A histidine, set between a proline and a methionine on a surface loop, marked the binding site on the target, a nuclear transport factor 2 family protein from Hyphomicrobiales (possibly a single domain of it). The binder was an antibody Fv. All structures and binding outcomes described here were computed, not measured.

Target sequence: MPSDPVWTLERSFWLEGASFYDAHLHAGAVMIFPHMGTLDRISIIESLAAASRWTEVEMEERHTAAADHTIVLTYLAVAHRDTDPPYRAFCSSTYVRTGDDWMMLAHQQTPQD

Starting Fv: VH: QVQLVQSGAEVKKPGSSVKVSCKASGGTIDDFTLSWVRQAPGQGLEWMGWISSEVGLLNYAQKFQGRVIITADESSNTAYMELNSLKSEDTAVYYCAKWVQMSDEDDSNNYIIVIDIWGQGTMVTVSS VL: DIVLTQTPLSLPVSLGDQASISCRSSQSLLDSDGGRNRHWYLQKPGQSPKLLIYKLPDLYSGVPDRFSGSGSGTDFTLKISRVEAEDLGVYFCSQKARPPRNTFGAGTKLELK

A model of the two together, with the target as the first chain:
Amino acid sequence: MPSDPVWTLERSFWLEGASFYDAHLHAGAVMIFPHMGTLDRISIIESLAAASRWTEVEMEERHTAAADHTIVLTYLAVAHRDTDPPYRAFCSSTYVRTGDDWMMLAHQQTPQD
Amino acid sequence: QVQLVQSGAEVKKPGSSVKVSCKASGGTIDDFTLSWVRQAPGQGLEWMGWISSEVGLLNYAQKFQGRVIITADESSNTAYMELNSLKSEDTAVYYCAKWVQMSDEDDSNNYIIVIDIWGQGTMVTVSS
Amino acid sequence: DIVLTQTPLSLPVSLGDQASISCRSSQSLLDSDGGRNRHWYLQKPGQSPKLLIYKLPDLYSGVPDRFSGSGSGTDFTLKISRVEAEDLGVYFCSQKARPPRNTFGAGTKLELK
Repeated sequence: MPSDPVWTLERSFWLEGASFYDAHLHAGAVMIFPHMGTLDRISIIESLAAASRWTEVEMEERHTAAADHTIVLTYLAVAHRDTDPPYRAFCSSTYVRTGDDWMMLAHQQTPQD
Repeated sequence: QVQLVQSGAEVKKPGSSVKVSCKASGGTIDDFTLSWVRQAPGQGLEWMGWISSEVGLLNYAQKFQGRVIITADESSNTAYMELNSLKSEDTAVYYCAKWVQMSDEDDSNNYIIVIDIWGQGTMVTVSS
Repeated sequence: DIVLTQTPLSLPVSLGDQASISCRSSQSLLDSDGGRNRHWYLQKPGQSPKLLIYKLPDLYSGVPDRFSGSGSGTDFTLKISRVEAEDLGVYFCSQKARPPRNTFGAGTKLELK
């Protein structure tokens, strides 16, 4: 069964680097991370250039809300990297339709603990 | 409260590397956004980069790209800045510094992120 | 990147003098309503920088009210109404660049004549 294309994109935003973000972030995209406030599109991509990405992510408690060319995803992320304990955060992401593609407009992470 | 204690002064030869440590107390380093800033003798402050280990983000100033490595180790509650291929112009005091989000009480919907907590600095001298 | 230009670079004073230090930004980073993310730091000899003014004109905790800040557009100013010995040192202006970066001025040394 084919996955919803936005959930496939959401997984890739955890696992892929700056080139994927550059291709799939809306021009006005913003993200909110714990203890950093809001990052704009340029800052998001710059902050990935030297970063190691997550090696695996599970997305639990998935919910999709849709309205008029807009999809909102909410979920509990469980992200893994090498030997560290997993990072757990409640997440929301907003995608807008741009032509035939979905582009991420907003993302927020709230750590579970 | 949160304190940052850095490793001691170092004397290095050109072409070598230095790794400065920054140990946190009063908080968990993974929860911090930490910047590294340097100051050459008699000069101003120069931002080098920052790390947020919890969210897996890292940024280097373009001037230092390829020469600087910033890491953090939660088990020792310590961040590190390594600068490679040292030159005499890298002689400076190196600071680690924590970002703080400050909210206005009662008045404004504006929040500010500012460097508030500084380590004591680590003098690195590069000389033949 | 944003360049902050401070004037003067050296400011000789007598105790009790009024002092004024200026900072000019190469770009205006105004919020949607004209807000500014401008800060001032004081570095005393042998010490790390300490925050004096954040989100102009707010004084940081414990800073005496003889310090004040003002500014508009690309220009902002730190004033000391009556210089005391503990005010001597190097003053740096700072402006929030794109998160998570800060930009610093070259510094103004406040010193006795």

Residues were numbered sequentially along each chain, not by an antibody scheme. The prefixes H: and L: denote the heavy and light chains, and target residues carry none. Each mutant was made from the best design so far, called the parent, and compared with it.

## L:R98→V

In CDR-L3, L:R98 lay against D40 and I42 and formed a salt bridge with E46. Its replacement by valine was predicted to be neutral, and the parent was kept. Valine only grazed T38, L39 and D40, and the contacts of H:W50 with S47 and L:P99 with S43 disappeared. The salt bridge may have been dispensable because L:R101 also paired with E46.

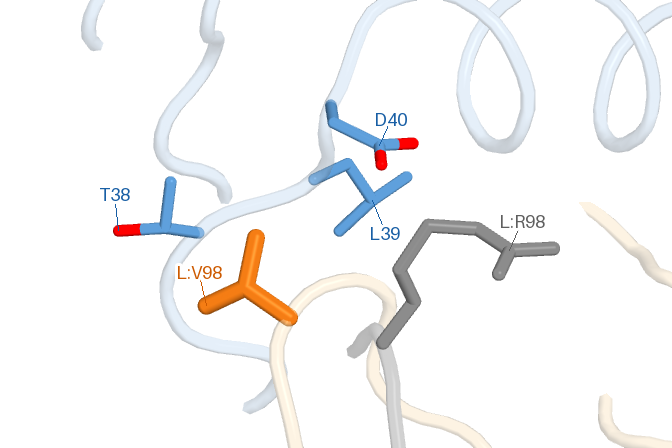
L:R98→V near T38, L39 and D40, with the parent overlaid on the new pose, the old side chain gray, the new one orange and target residues blue. Only one of the repeated predictions is pictured each time, with dashes for its possible hydrogen bonds; the text follows the consensus of the predictions, so the two can differ.

## H:G56→L

H:G56 in CDR-H2 made only glancing contact with A51 through W54 and with R81. Leucine here was expected to enhance affinity, and this mutant became the parent. The new side chain packed against R53, W54 and R81, while H:E54 gained contact with P34 and a hydrogen bond to H35. Leucine probably filled vacant space beside the tryptophan ring and the aliphatic parts of the arginines.

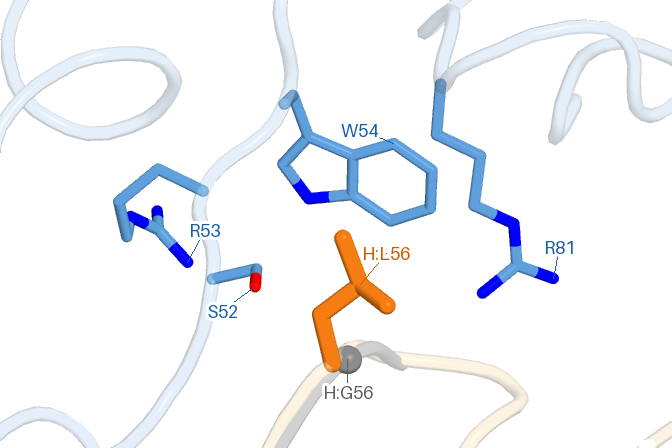
H:G56→L beside S52, R53, W54 and R81.

## L:P100→Q

L:P100 in CDR-L3 rested on the helical residue S43. Glutamine left predicted binding essentially unchanged and was not adopted. It packed against M36 and L39 and hydrogen-bonded to the M36 backbone, but H:I113 lost contact with H35. The gains and losses may have cancelled.

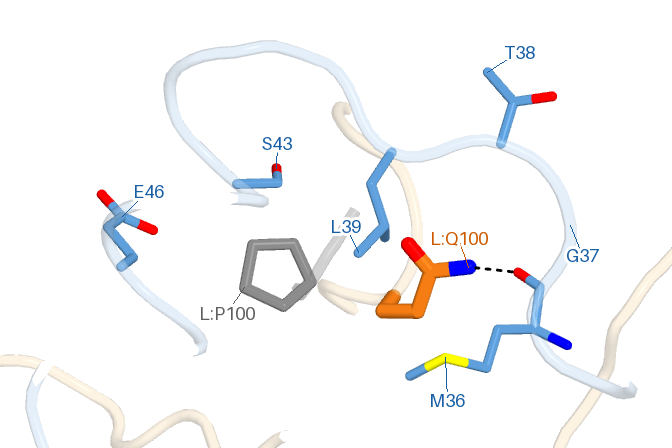
L:P100→Q with M36, L39, S43 and E46.

## H:I113→N

The CDR-H3 residue H:I113, which touched H35 and M36, was changed to asparagine. The modelled interface neither improved nor deteriorated appreciably, so isoleucine stayed. Asparagine still reached M36, although H:W50 parted from S47. A hydrophobic side chain appeared unnecessary at this position.

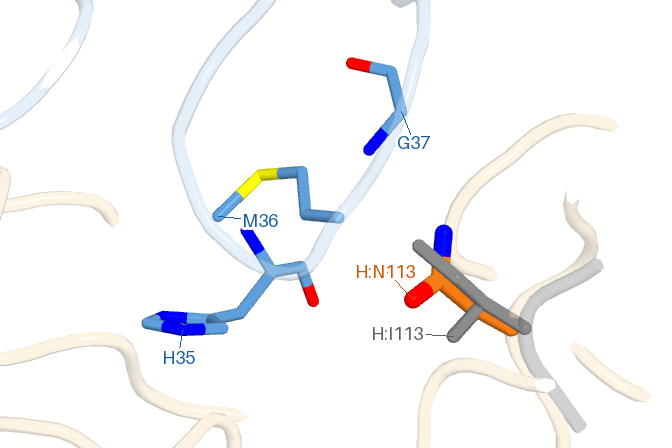
H:I113→N next to H35, M36 and G37.

## H:L58→W

H:L58 in CDR-H2 lay over A50 and A51, and its backbone hydrogen-bonded to that of S47. Tryptophan was predicted to impair binding and was discarded. It extended the packing to S52 and bonded to the A50 backbone, but the bond to S47 was lost. Accommodating the bulky ring probably disturbed a useful main-chain pairing.

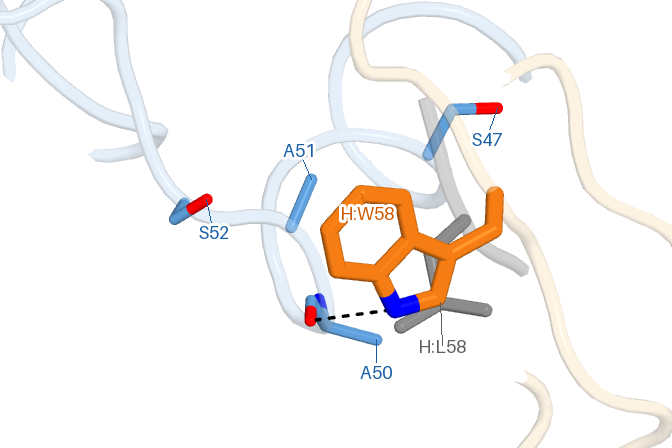
H:L58→W alongside S47, A50, A51 and S52.

## H:E54→P

Proline was substituted for H:E54, the CDR-H2 residue that contacted P34 and hydrogen-bonded to H35. The modelled interface deteriorated sharply, and the parent stood. Both interactions vanished, leaving only faint contact with W54 and Y87. Proline has no polar side chain to offer the histidine, and its constrained backbone may also have distorted the loop.

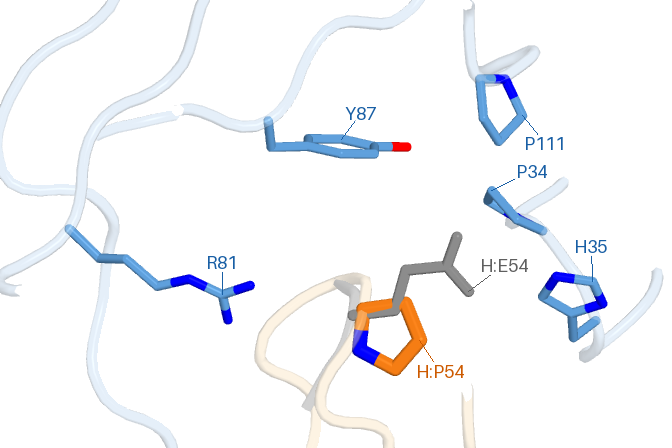
H:E54→P with P34, H35, R81 and Y87.

## H:T33→P

In the parent, H:T33 of CDR-H1 merely brushed H35 and M36. Proline at this position was predicted to be beneficial and was carried forward. It touched H35 only lightly, but neighbouring H:F32 now packed against that histidine. Meanwhile, H:W50 lost contact with S47, H:E54 with P34, and H:I113 with M36. The contacts did not readily explain the gain, though proline may have stiffened CDR-H1 in a suitable shape.

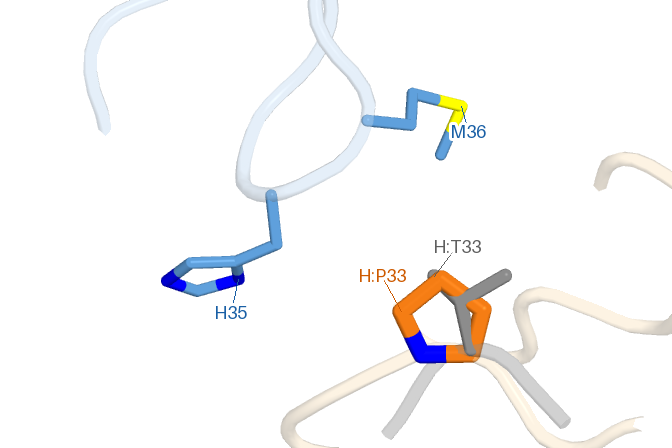
H:T33→P near H35 and M36.

## H:D31→N, H:N59→I and L:R98→H

This mutant combined asparagine at H:D31 in CDR-H1, isoleucine at H:N59 in CDR-H2 and histidine at L:R98. Beforehand, the H:D31 backbone bonded to H35, H:N59 hydrogen-bonded to S47, and L:R98 skimmed S43. Together the mutations were expected to reduce affinity, and none was retained. H:N31 preserved the backbone bond, L:H98 grazed T38 and D40, and H:I59 lay against S47 without bonding to it. Losing that polar partner for the serine was a plausible cause, but no mutation was tested alone.

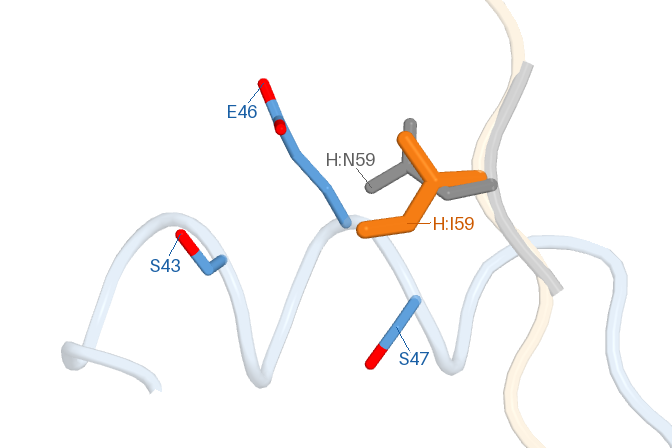
H:N59→I beside S43, E46 and S47.

## H:I113→N with H:P33 present

Asparagine again replaced H:I113, which in this parent packed against H35 alone. The change was predicted to be neutral and was set aside. Asparagine sat loosely by H35, M36 and G37, while L:R98 gained packing against D40 and I42. The position thus seemed tolerant in both backgrounds.

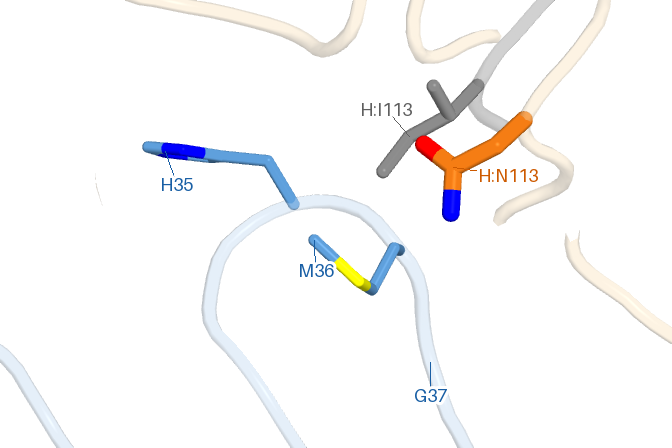
H:I113→N with H35, M36 and G37.

## H:L56→M, H:L57→P and H:L58→F

Consecutive CDR-H2 leucines became methionine, proline and phenylalanine. H:L56 had contacted R53, W54 and R81, H:L57 had nestled among F33, M36, S47 and L48, and H:L58 had covered A50 and A51 while pairing with the S47 backbone. The combination was predicted to be strongly deleterious and was rejected. No reliable binding pose emerged, so new contacts could not be assigned. Proline may have deformed this central segment, although the individual effects could not be separated.

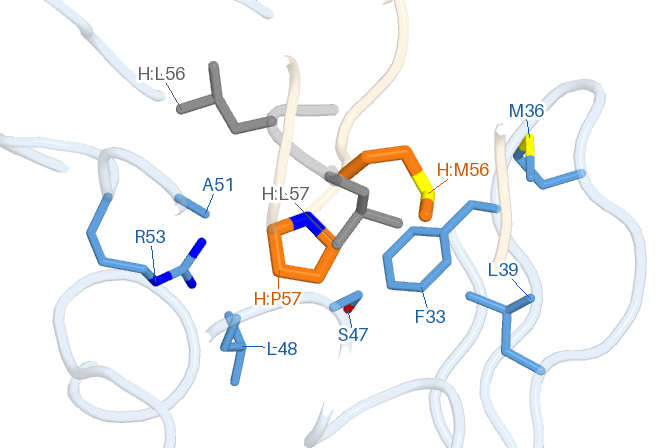
H:L57→P and H:L56→M with F33, M36, S47, L48 and R53.

## H:S53→D, H:L57→Y and L:R98→K

Aspartate replaced H:S53 in CDR-H2, whose backbone bonded to R81. Tyrosine replaced H:L57 in its largely hydrophobic site, and lysine replaced L:R98, which scarcely reached S43. These mutations were predicted to impair binding severely, and the parent was kept. The Fv could not be placed on the target with confidence. Both mutants that altered H:L57 fared this way, suggesting a close fit for leucine, but each carried other changes.

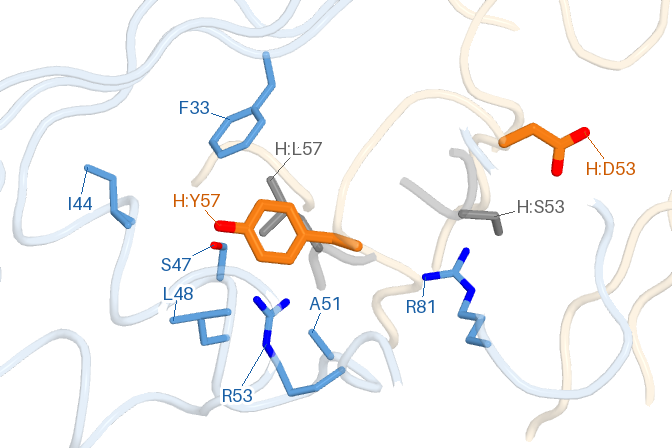
H:L57→Y and H:S53→D with F33, S47, L48, R53 and R81.

## L:D33→E

L:D33 in CDR-L1 had no consistent contact with the target. Lengthening it to glutamate was expected to leave affinity about the same, and aspartate was retained. Glutamate likewise found no stable partner, although H:S52 gained contact with M36. A change that conserved charge outside the interface probably had little to act on.

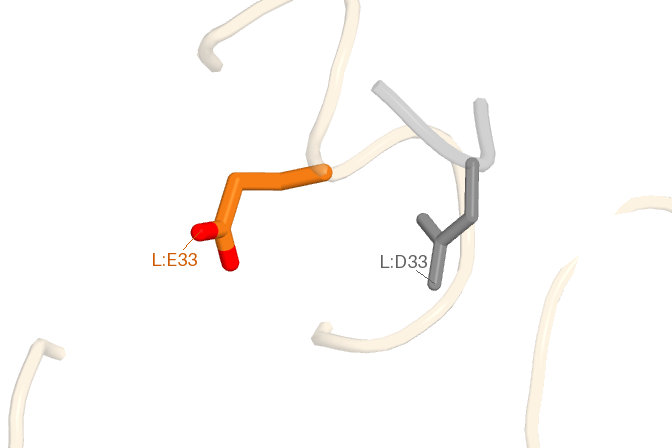
L:D33→E, with the parent overlaid on the new pose and no target residue near enough to draw.

## H:Q101→M, L:Y60→F and L:K96→I

Methionine, phenylalanine and isoleucine replaced H:Q101 in CDR-H3, L:Y60 in CDR-L2 and L:K96 in CDR-L3, none of which had steadily engaged the target. The modelled interface improved, and all three mutations passed into the parent. H:M101 packed against H35 and M36, whereas the light-chain pair still made no lasting contact. H:E54 regained P34, while H:F32 and H:I113 lost their packing on H35. A flexible, nonpolar methionine plausibly suited the histidine ring and adjacent thioether, but indirect light-chain contributions could not be excluded.

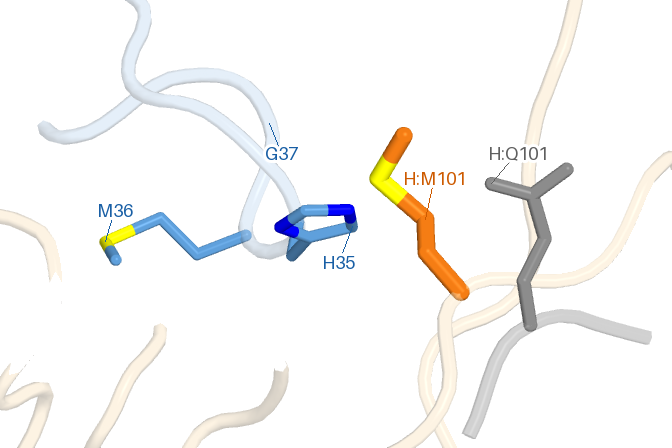
H:Q101→M near H35, M36 and G37, with the parent overlaid on the new pose.

## H:V55→F

H:V55 in CDR-H2 sat against F33, P34 and Y87. Enlarging it to phenylalanine was predicted to be deleterious, so valine remained. The ring kept those contacts and added M36 and P111, but H:E54 lost its hold on P34 and H35, and H:L57 separated from L48. The extra bulk apparently gained contacts at its neighbours' expense.

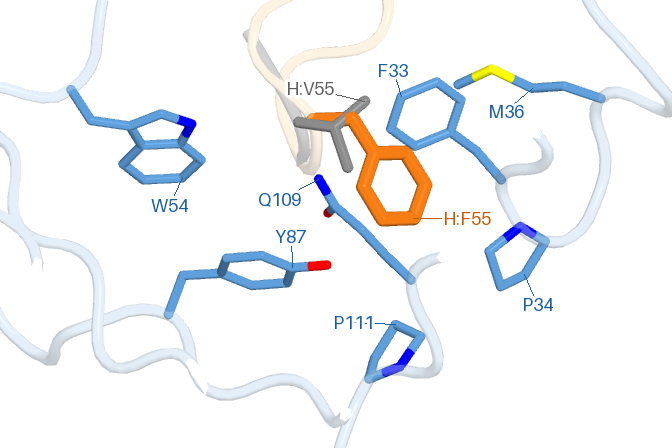
H:V55→F among F33, P34, M36, Y87 and P111.

## The resulting design

The best design carried H:T33→P, H:G56→L, H:Q101→M, L:Y60→F and L:K96→I. It was predicted to bind far better than the starting Fv, and its interface was modelled with confidence.

Final Fv: VH: QVQLVQSGAEVKKPGSSVKVSCKASGGTIDDFPLSWVRQAPGQGLEWMGWISSEVLLLNYAQKFQGRVIITADESSNTAYMELNSLKSEDTAVYYCAKWVMMSDEDDSNNYIIVIDIWGQGTMVTVSS VL: DIVLTQTPLSLPVSLGDQASISCRSSQSLLDSDGGRNRHWYLQKPGQSPKLLIYKLPDLFSGVPDRFSGSGSGTDFTLKISRVEAEDLGVYFCSQIARPPRNTFGAGTKLELK

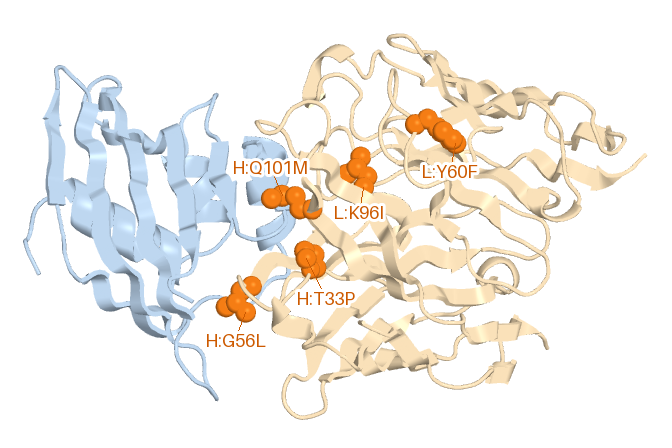
The whole final complex, with the target pale blue, the binder pale orange and side chains that differ from the start as orange spheres.

The predictions favored an interface carried by CDR-H2, with a compact valine at H:55 against F33, P34 and Y87. They favored leucines at H:56 against R53, W54 and R81, at H:57 among F33, M36 and L48, and at H:58 over A50 and A51, with its backbone paired to S47. Hydrogen-bonding side chains flanked this hydrophobic run, H:E54 for H35 and probably H:N59 for S47. Near H35, the favored design had proline at H:33 and methionine at H:101, the latter tested only in combination.

Salt bridges linked H:E74 to R81, L:R101 to E46 and L:R98 to D40, although L:R98, like L:P100 and H:I113, had tolerated substitution. The predictions argued against large aromatic residues at H:55 and H:58, proline at H:54 and, less certainly, proline or tyrosine at H:57. Added nonpolar bulk was favored where it appeared to fill open space and left existing hydrogen bonds intact.